# Reading a minibinder's interface with a YdaT family toxin

The target is a toxin YdaT family protein from Chromobacterium: MRVMNVDSHKSILRLLRDALEEWEHRDKATREVVADRIVSSYYASSATRQPRFEFKGYAGDETDMSRAMTTNAQRIWRWLDDQSKTANLLPSSFLPVILGALPMDLRLSCMTEWLRPLGLDVALVKTVDGDATHAALVAAAAKEAGEAVSAFSLLADGMSQPALMRAKVELEEGSAAFADAINHVSRLLERGK

The starting design is an 89-residue minibinder: MSRKEEIKRYIKIKLRKIREKAPEGQEPYTFNPARGNVGANPKYVKEAIKAIAKEMGISVEEARKKLKELSKEERIELYREAIEEVEKE

Here is the predicted structure of the unmutated complex.
């Protein structure tokens, strides 16, 4: 399979940078604050292991914090600058750290746009305890499948633009419901190992 | 009041002020367990340290010194406790 390098298909590094910049915008945050959230997430996730990356720390006042956050932001943004020399690019082991720190909607958007040209899609893993998750997935699948089949079958009566858009939306919702069910079953199969 | 309890009071004032200054609908601060502190916009932290100084009747420089007195491990414990207590308010 040939990886697309068309201008309309951004690298993961460009997609991450775009996601971080959207995070800055919607939160009215600075690059420094966003980077600090990523660094904090990194150290929280590696609390029981020796960290592979060392970021600047601070003790408790705003002066130390500002210097450390500026240095850390410069490092992270250089990692995401795929227009520069390859020696400064994001290490693959840090990719999950940045993704894990992003708000869920930005994480989903980033991953979806990256994987779509590869013929893949992404769905949220729902963290619901036990049988409630199973029952909710069964109900969603039954409802959305019925609506999708109904909207699609109604095209036999006419293919107006509203009917086509309705069928597309309902089919997309049905597809998402089945993707959720597949993910649930996959998790259960992993537990059985 | 023990030294740890006094510093925890300073930390609570700090957290409340950062929460007050942060835009609505956002995480006002992020606990950093590896550092023994919270990450936030430095402008809000600056205002928070001024609030400590005002409430405790001390200089800004004395407030900064107090926040740095404990070991990293002690700060981690006190920030964790203070966050829990402030978030219950």
């Amino acid at each position: 399979m040939r990886v697309m390098n068309v201008d309309s298909h951004k690298s993961i590094l460009r997609l991450l940078r775009d996601a971080l910049e959207e995070w800055e915008h919607r939160d009215k945050a600075t690059r420094e604050v966003v980077a600090d959230r990523i660094v904090s997430s990194y150290y929280a996730s590696s609390a029981t292991r020796q960290p592979r990356f060392e970021f600047k720390g601070y003790a408790g006042d705003e002066t130390d914090m500002s210097r450390a956050m500026t240095t850390n932001a410069q490092r992270i943004w250089r990692w995401l600058d795929d227009q520069s020399k390859t020696a400064n690019l994001l290490p693959s082991s840090f990719l999950p750290v940045i993704l894990g720190a992003l708000p869920m909607d930005l994480r989903l958007s980033c991953m979806t746009e990256w994987l779509r040209p590869l013929g893949l899609d992404v769905a949220l893993v729902k963290t619901v305890d036990g049988d409630a998750t199973h029952a909710a997935l069964v109900a969603a699948a039954a409802k959305e499948a019925g609506e999708a089949v109904s909207a699609f079958s109604l095209l036999a009566d006419g293919m107006s633009q509203p009917a086509l858009m309705r069928a597309k939306v309902e089919l997309e919702e049905g597809s998402a419901a089945f993707a959720d069910a597949i993910n649930h079953v996959s998790r259960l199969l992993e537990r059985g190992k | 009041m023990s030294r740890k309890e006094e510093i925890k009071r300073y930390i609570k004032i700090k957290l409340r002020k950062i929460r007050e200054k942060a835009p609505e609908g956002q995480e006002p601060y992020t606990f950093n367990p590896a550092r023994g502190n919270v990450g936030a916009n430095p402008k809000y932290v600056k205002e928070a340290i001024k609030a400590i100084a005002k409430e405790m009747g001390i200089s800004v420089e004395e407030a900064r010194k107090k926040l740095k007195e404990l070991s990293k491990e002690e700060r981690i414990e006190l920030y964790r406790e203070a966050i829990e207590e402030v978030e219950k308010e």

The site spans two helical stretches of the target and the loop between them. At the start, binder residues 26 to 35 meet target Asp27, Ser40, Tyr43 and Ala44 in the first stretch. Binder Lys14, Arg35 and Asn37 reach the target loop from Phe55 to Gly60. The binder's second and third helices cover the acidic region around target Asp61 and Glu62.

Every structure and outcome here is a computed prediction, plausible but never measured.

## The binder's loops and first helix

Q: Binder Pro23 sits in a loop and only grazes target Asp27. Is P23R harmful or helpful?

A: Very harmful, by prediction. The candidate has no reliable bound position, so the starting design stays. So faint a contact does not explain the loss, though proline's rigidity may help shape the loop.

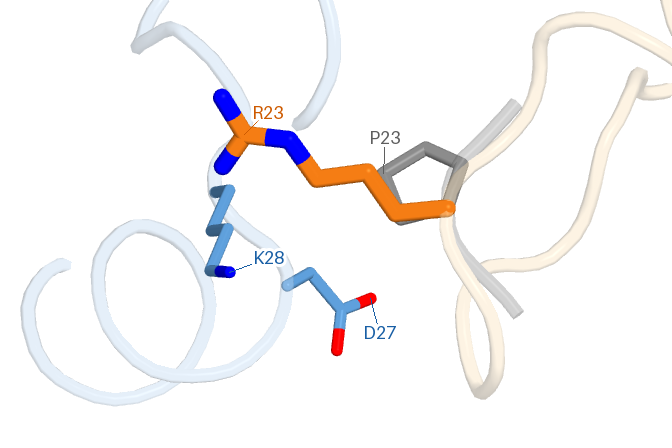
P23R is laid onto the earlier pose near target Asp27 and Lys28, with the old side chain gray, the new one orange and target residues blue. Throughout, dashed lines are the polar contacts of just the one model drawn; the text follows the consensus of the predictions, so the two can differ.

Q: Binder loop residue Arg35 hydrogen-bonds to target Tyr43 and the backbone of Phe55 and Lys56, and rests against Tyr43 and Gly57. Does R35I make a better binder?

A: Yes, it is predicted to be the better binder, and it becomes the best design so far. Ile35 trades those contacts for packing against target Tyr58. Elsewhere, binder Thr30 gains contact with target Ser40, and binder Pro33 with target Tyr43, while binder Pro42 leaves target Met65. A shorter, uncharged side chain may settle more easily beside these aromatic rings.

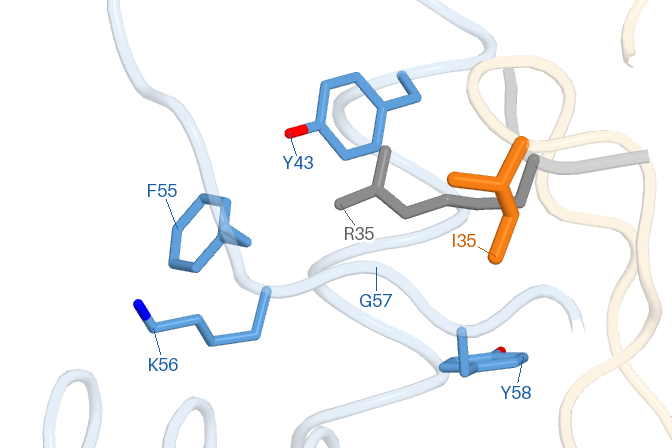
R35I is shown with target Tyr43 and Phe55 through Tyr58.

Q: In this design, binder Lys14 in the first helix has no consistent target contact. Is the K14Y candidate worse at binding?

A: Yes, it is modelled as far worse, with no dependable placement, and is dropped. The contacts offer no explanation.

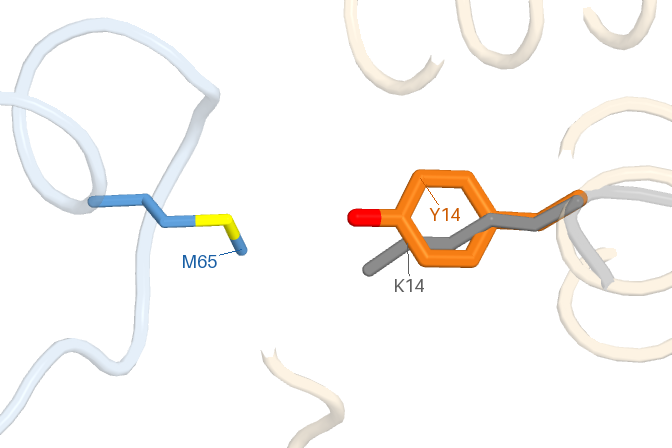
K14Y is laid onto the earlier pose near target Met65.

Q: Binder loop residue Gln26 leans against target Asp27. What is the verdict on Q26L?

A: Unfavourable, with much weaker predicted binding and no settled complex. Gln26 stays. A bulky, greasy side chain may be poorly suited to these charged surroundings.

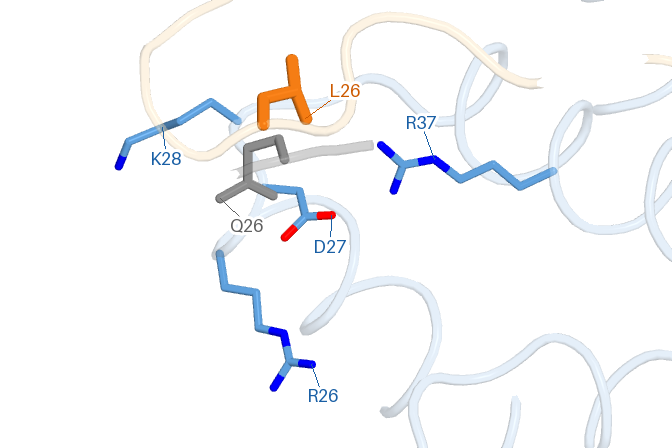
Q26L is shown with target Arg26, Asp27, Lys28 and Arg37.

## The binder's strands and their surroundings

Q: Binder loop residue Glu27 hydrogen-bonds through its backbone to target Arg37, and Phe31 in the binder's first strand brushes target Ser40. Which label fits E27V with F31M: beneficial, detrimental or neutral?

A: Detrimental, and heavily so in the prediction. No convincing complex emerges, and the pair is discarded. Either substitution could disturb the local backbone, but their effects cannot be separated.

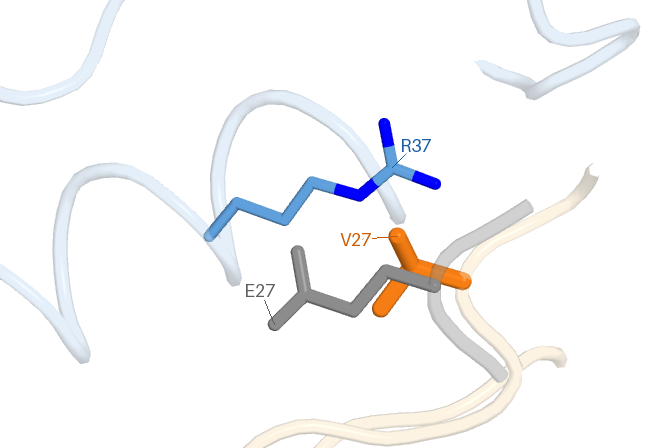
E27V is shown with target Arg37.

Q: Binder loop residue Pro33 lies against target Tyr43 and Ala44. Gly39, in the binder's second strand, makes a backbone hydrogen bond to target Tyr58. Does P33F with G39Y compromise binding?

A: Yes, it severely compromises predicted binding, leaving the placement uncertain, and neither is kept. Two large rings may crowd a region where the chains approach closely, though either could be responsible.

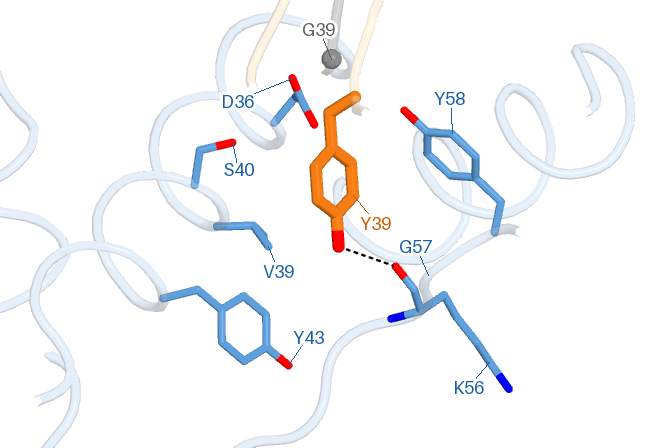
G39Y is shown with target residues including Asp36, Ser40, Tyr43 and Tyr58.

Q: Binder loop residue Ala34 rests on target Tyr43. Is A34S harmful or helpful?

A: Strongly harmful, the prediction suggests, with no trustworthy bound arrangement. Ala34 stays. A methyl group sits comfortably against an aromatic ring, whereas serine's hydroxyl may have to shed water without finding a new partner.

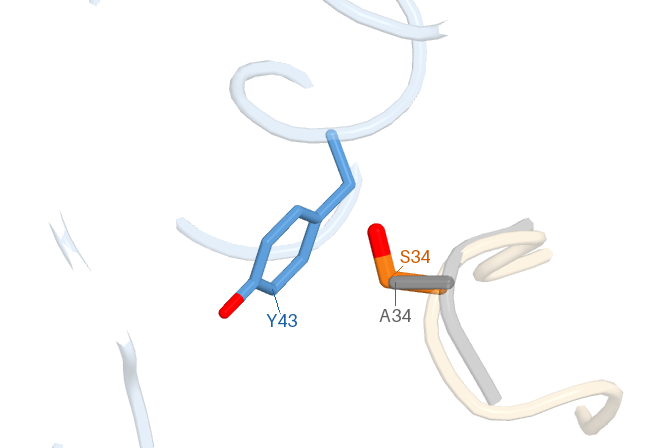
A34S is laid onto the earlier pose beside target Tyr43.

Q: Binder Phe31 skims target Ser40, and Arg75 in the binder's fourth helix just reaches target Ala59. Does F31T with R75L bind better than the best design so far?

A: No, it is expected to be a much poorer binder, lacks a clear placement, and is set aside. These marginal contacts do not account for the loss. Either original residue might support the binder's own fold.

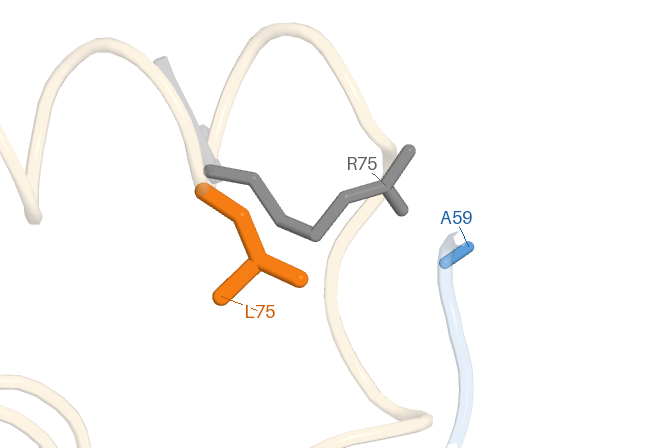
R75L is laid onto the earlier pose near target Ala59.

Q: Binder Phe31 still skims target Ser40, while Lys46 in the binder's second helix lies against target Glu62. Is the candidate with F31W and K46V worse at binding?

A: Yes, its computed binding is far worse, with no well-defined complex, so both are dropped. Removing a positive charge beside a glutamate could be costly, but so could the larger ring at position 31.

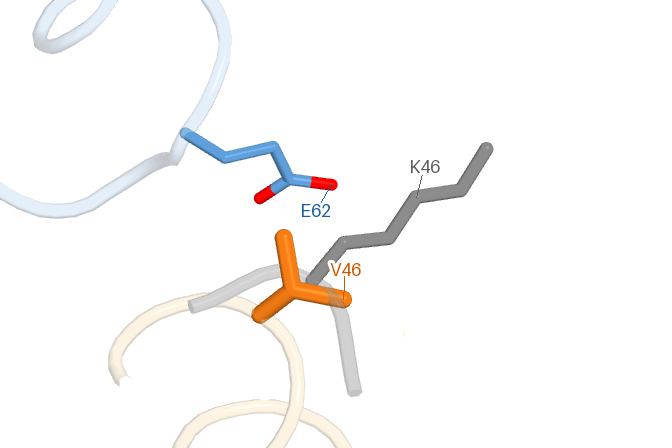
K46V is shown with target Glu62.

Q: Binder Glu27 has its backbone hydrogen bond to target Arg37, and Thr30 in the binder's first strand sits against target Ser40. What is the verdict on E27P with T30S?

A: Favourable: predicted binding improves, and both carry forward. Pro27 only grazes target Arg37, and Ser30 lightly touches target Asp36, Arg37 and Ser40. The new hydrogen bonds come from binder Gln26, to target Arg37 and the backbone of Asp27.

Proline may stiffen the loop in a useful shape, or the smaller serine may let it settle. Neither is tested alone, but the pair shows why a substitution's neighbours deserve a look.

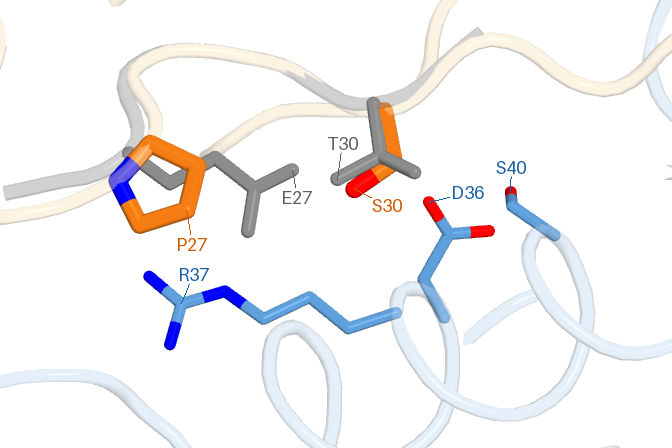
T30S and E27P are shown with target Asp36, Arg37 and Ser40.

Q: Binder Pro33 still lies against target Tyr43 and Ala44. Is P33Q beneficial, detrimental or neutral?

A: Detrimental, by a wide predicted margin, and no reliable placement remains. Pro33 stays. Its compact ring probably provides both a fixed turn and a nonpolar contact, which flexible, polar glutamine would struggle to replace.

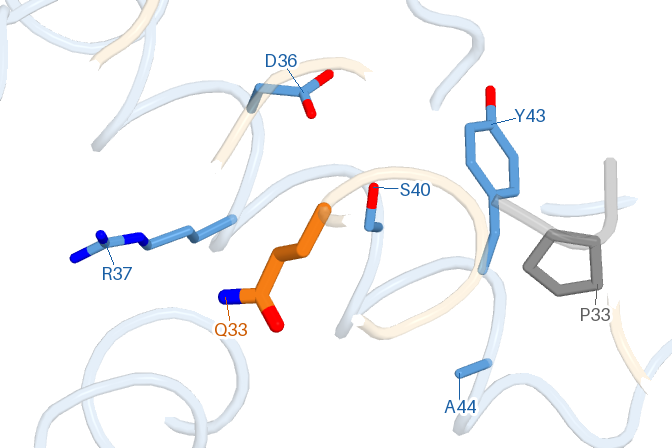
P33Q is laid onto the earlier pose near target Ser40, Tyr43 and Ala44.

Q: Binder Phe31 brushes target Ser40, and binder Gly39 now makes only faint contact with target Asp36, Tyr58 and Met65. Does F31I with G39A compromise binding?

A: Yes, modelled binding suffers greatly, the complex is uncertain, and neither is kept. Even a methyl group might crowd position 39. However, every candidate replacing Phe31 has also fared badly, so the blame remains open.

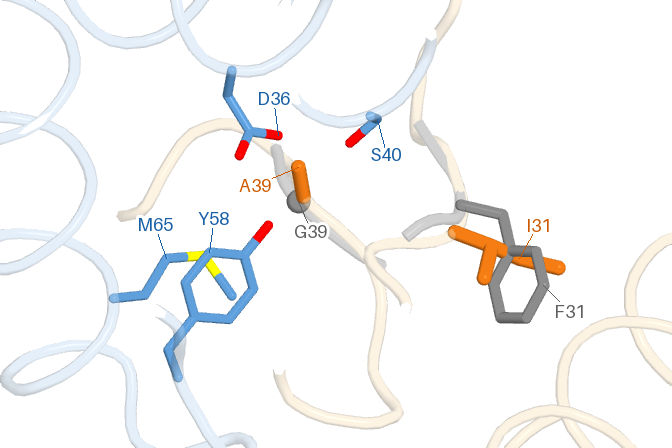
G39A and F31I are laid onto the earlier pose with target Asp36, Ser40, Tyr58 and Met65.

Q: Binder Gln26 rests on target Asp27 and hydrogen-bonds to its backbone and to target Arg37. Asn32, in the binder's first strand, lightly touches target Val39, Ser40, Tyr43 and Tyr58. Is Q26K with N32E harmful or helpful?

A: Very harmful, as computed, with no secure bound position, and the pair is dropped. The lysine might be repelled by target Arg37, or the glutamate might bring a charge into a sheltered spot.

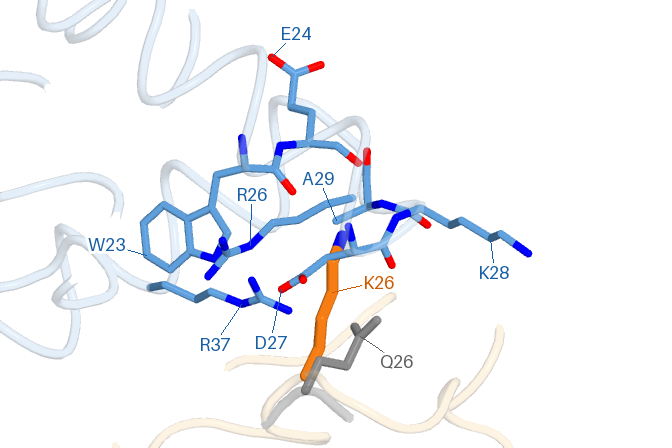
Q26K is laid onto the earlier pose near target Asp27, Lys28 and Arg37.

Q: Take binder Asn32 by itself, with the same light contacts. Does N32E alone make a better binder?

A: No, it is predicted to be far poorer, again without a clear placement, so Asn32 stays. A longer, charged side chain probably fits badly near the target's two tyrosines. Because N32E suffices for a large loss, the previous candidate tells us little about Q26K.

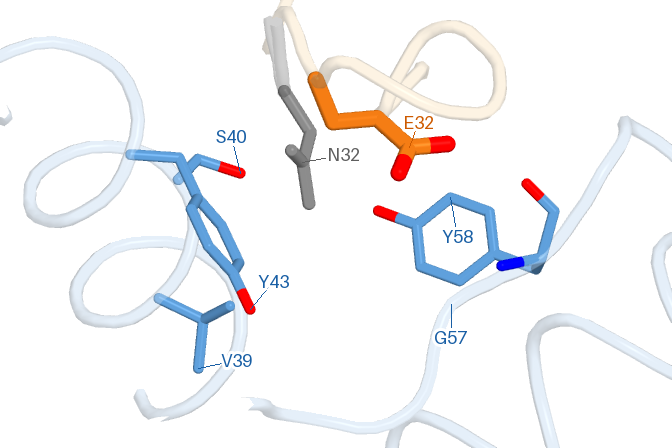
N32E is laid onto the earlier pose with target Val39, Ser40, Tyr43, Gly57 and Tyr58.

## The target's loop and acidic flanks

Q: Binder Lys14 has no lasting target contact, and binder Ile35 now lies against target Gly57 and Tyr58. Is K14Y with I35Q worse at binding than the best design so far?

A: No, it is predicted to be better, and both carry forward. Tyr14 rests on target Gly60 and hydrogen-bonds to its backbone. Gln35 meets target Tyr43 and hydrogen-bonds to the backbone of Phe55. Binder Ser30 gains hydrogen bonds to target Asp36 and Ser40, and binder Asn32 settles against that same serine.

Glutamine may recover some of the original arginine's contacts without its charge. Recall that K14Y alone fared very badly. Its effect seems to depend on context, whether I35Q or the intervening substitutions at 27 and 30, and neither member of this pair can take sole credit.

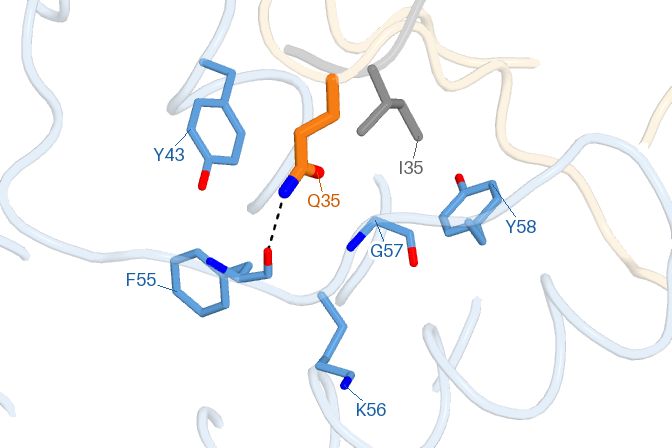
I35Q is shown with target Tyr43 and Phe55 through Tyr58.

Q: Binder Lys46, in the second helix, still lies against target Glu62. What is the verdict on K46D?

A: Unfavourable, with far weaker expected binding and no dependable complex. Lys46 stays. Aspartate would likely be repelled by this acidic patch. Like the valine tried earlier, it also lacks lysine's reach and positive charge.

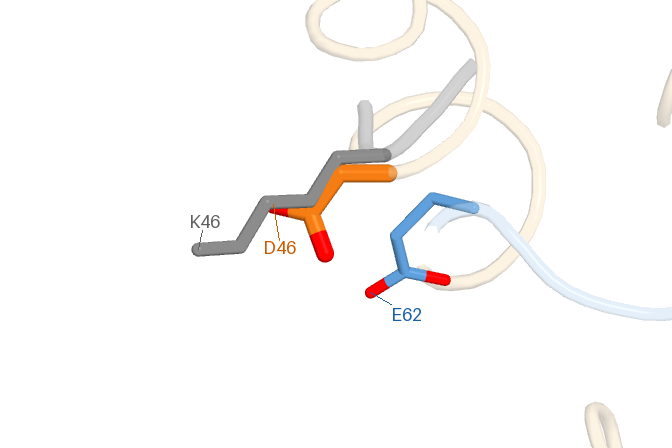
K46D is shown with target Glu62.

Q: Binder Gln26 retains its packing against target Asp27 and its hydrogen bonds to that residue's backbone and to target Arg37. Which label fits Q26A: beneficial, detrimental or neutral?

A: Beneficial, in the prediction, and it is kept. Ala26 gives up the hydrogen bonds but still touches target Asp27. Binder Pro23 now packs against target Lys28, and binder Pro27 and Ser30 against target Arg37. Meanwhile, binder Ser30 loses its bond to target Ser40, and binder Pro33 leaves target Tyr43.

A small side chain may let the whole loop draw closer, which would also explain why alanine helps where the bulkier leucine did not.

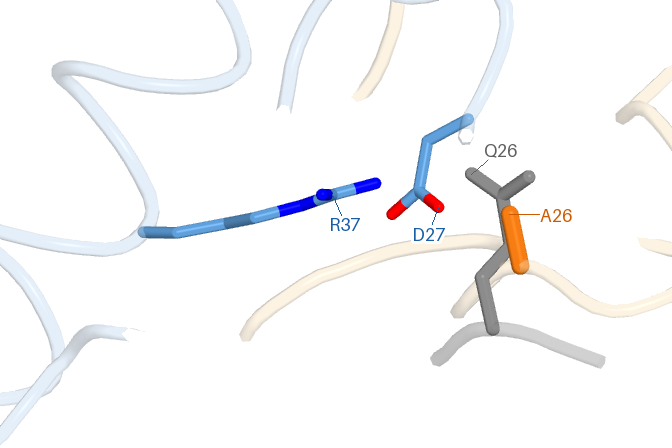
Q26A is shown with target Asp27 and Arg37.

## The whole interface

The best design overall carries K14Y, Q26A, E27P, T30S and R35Q relative to the start. It is predicted to bind far better, with a confidently modelled interface.

Its sequence is: MSRKEEIKRYIKIYLRKIREKAPEGAPPYSFNPAQGNVGANPKYVKEAIKAIAKEMGISVEEARKKLKELSKEERIELYREAIEEVEKE

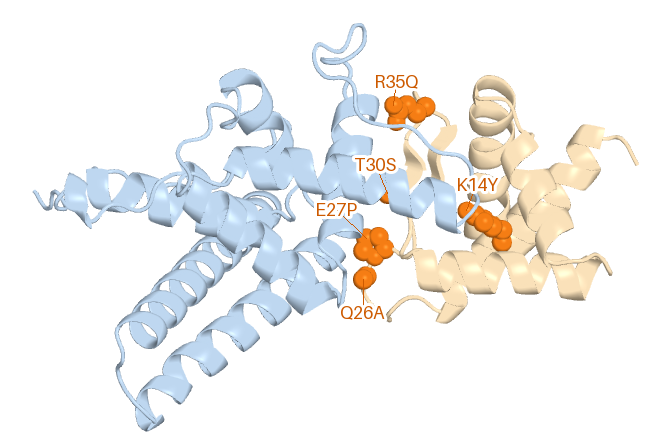
The final complex shows the target in pale blue and the binder in pale orange, with side chains that differ from the start as orange spheres.

Beside target Asp27, Lys28, Asp36 and Arg37, the predictions favour compact binder residues: Pro23, Ala26 and Pro27 for close packing, and Ser30 for a hydrogen bond to the target's Asp36. Over target Ser40, Tyr43 and Ala44, they favour keeping the binder's small, uncharged Asn32, Pro33 and Ala34.

Along the target loop, they favour neutral hydrogen-bonding partners. Binder Tyr14, Gln35 and Asn37 reach the backbone of target Gly60, Phe55 and Tyr58 respectively, and the backbone of binder Gly39 also bonds to that Tyr58. Around target Asp61 and Glu62, the favoured design retains its positive Lys46, Arg64 and Lys68 alongside nonpolar Val45 and Ile49, although only position 46 was varied.

The predictions argue against giving up the binder's prolines at 23 and 33, placing leucine at 26, adding a hydroxyl at 34, or introducing negative charge at 32 or 46. More tentatively, they favour leaving Phe31 and Gly39 alone, since these changed only in paired substitutions, and using Tyr14 only with the substitutions that accompany it here.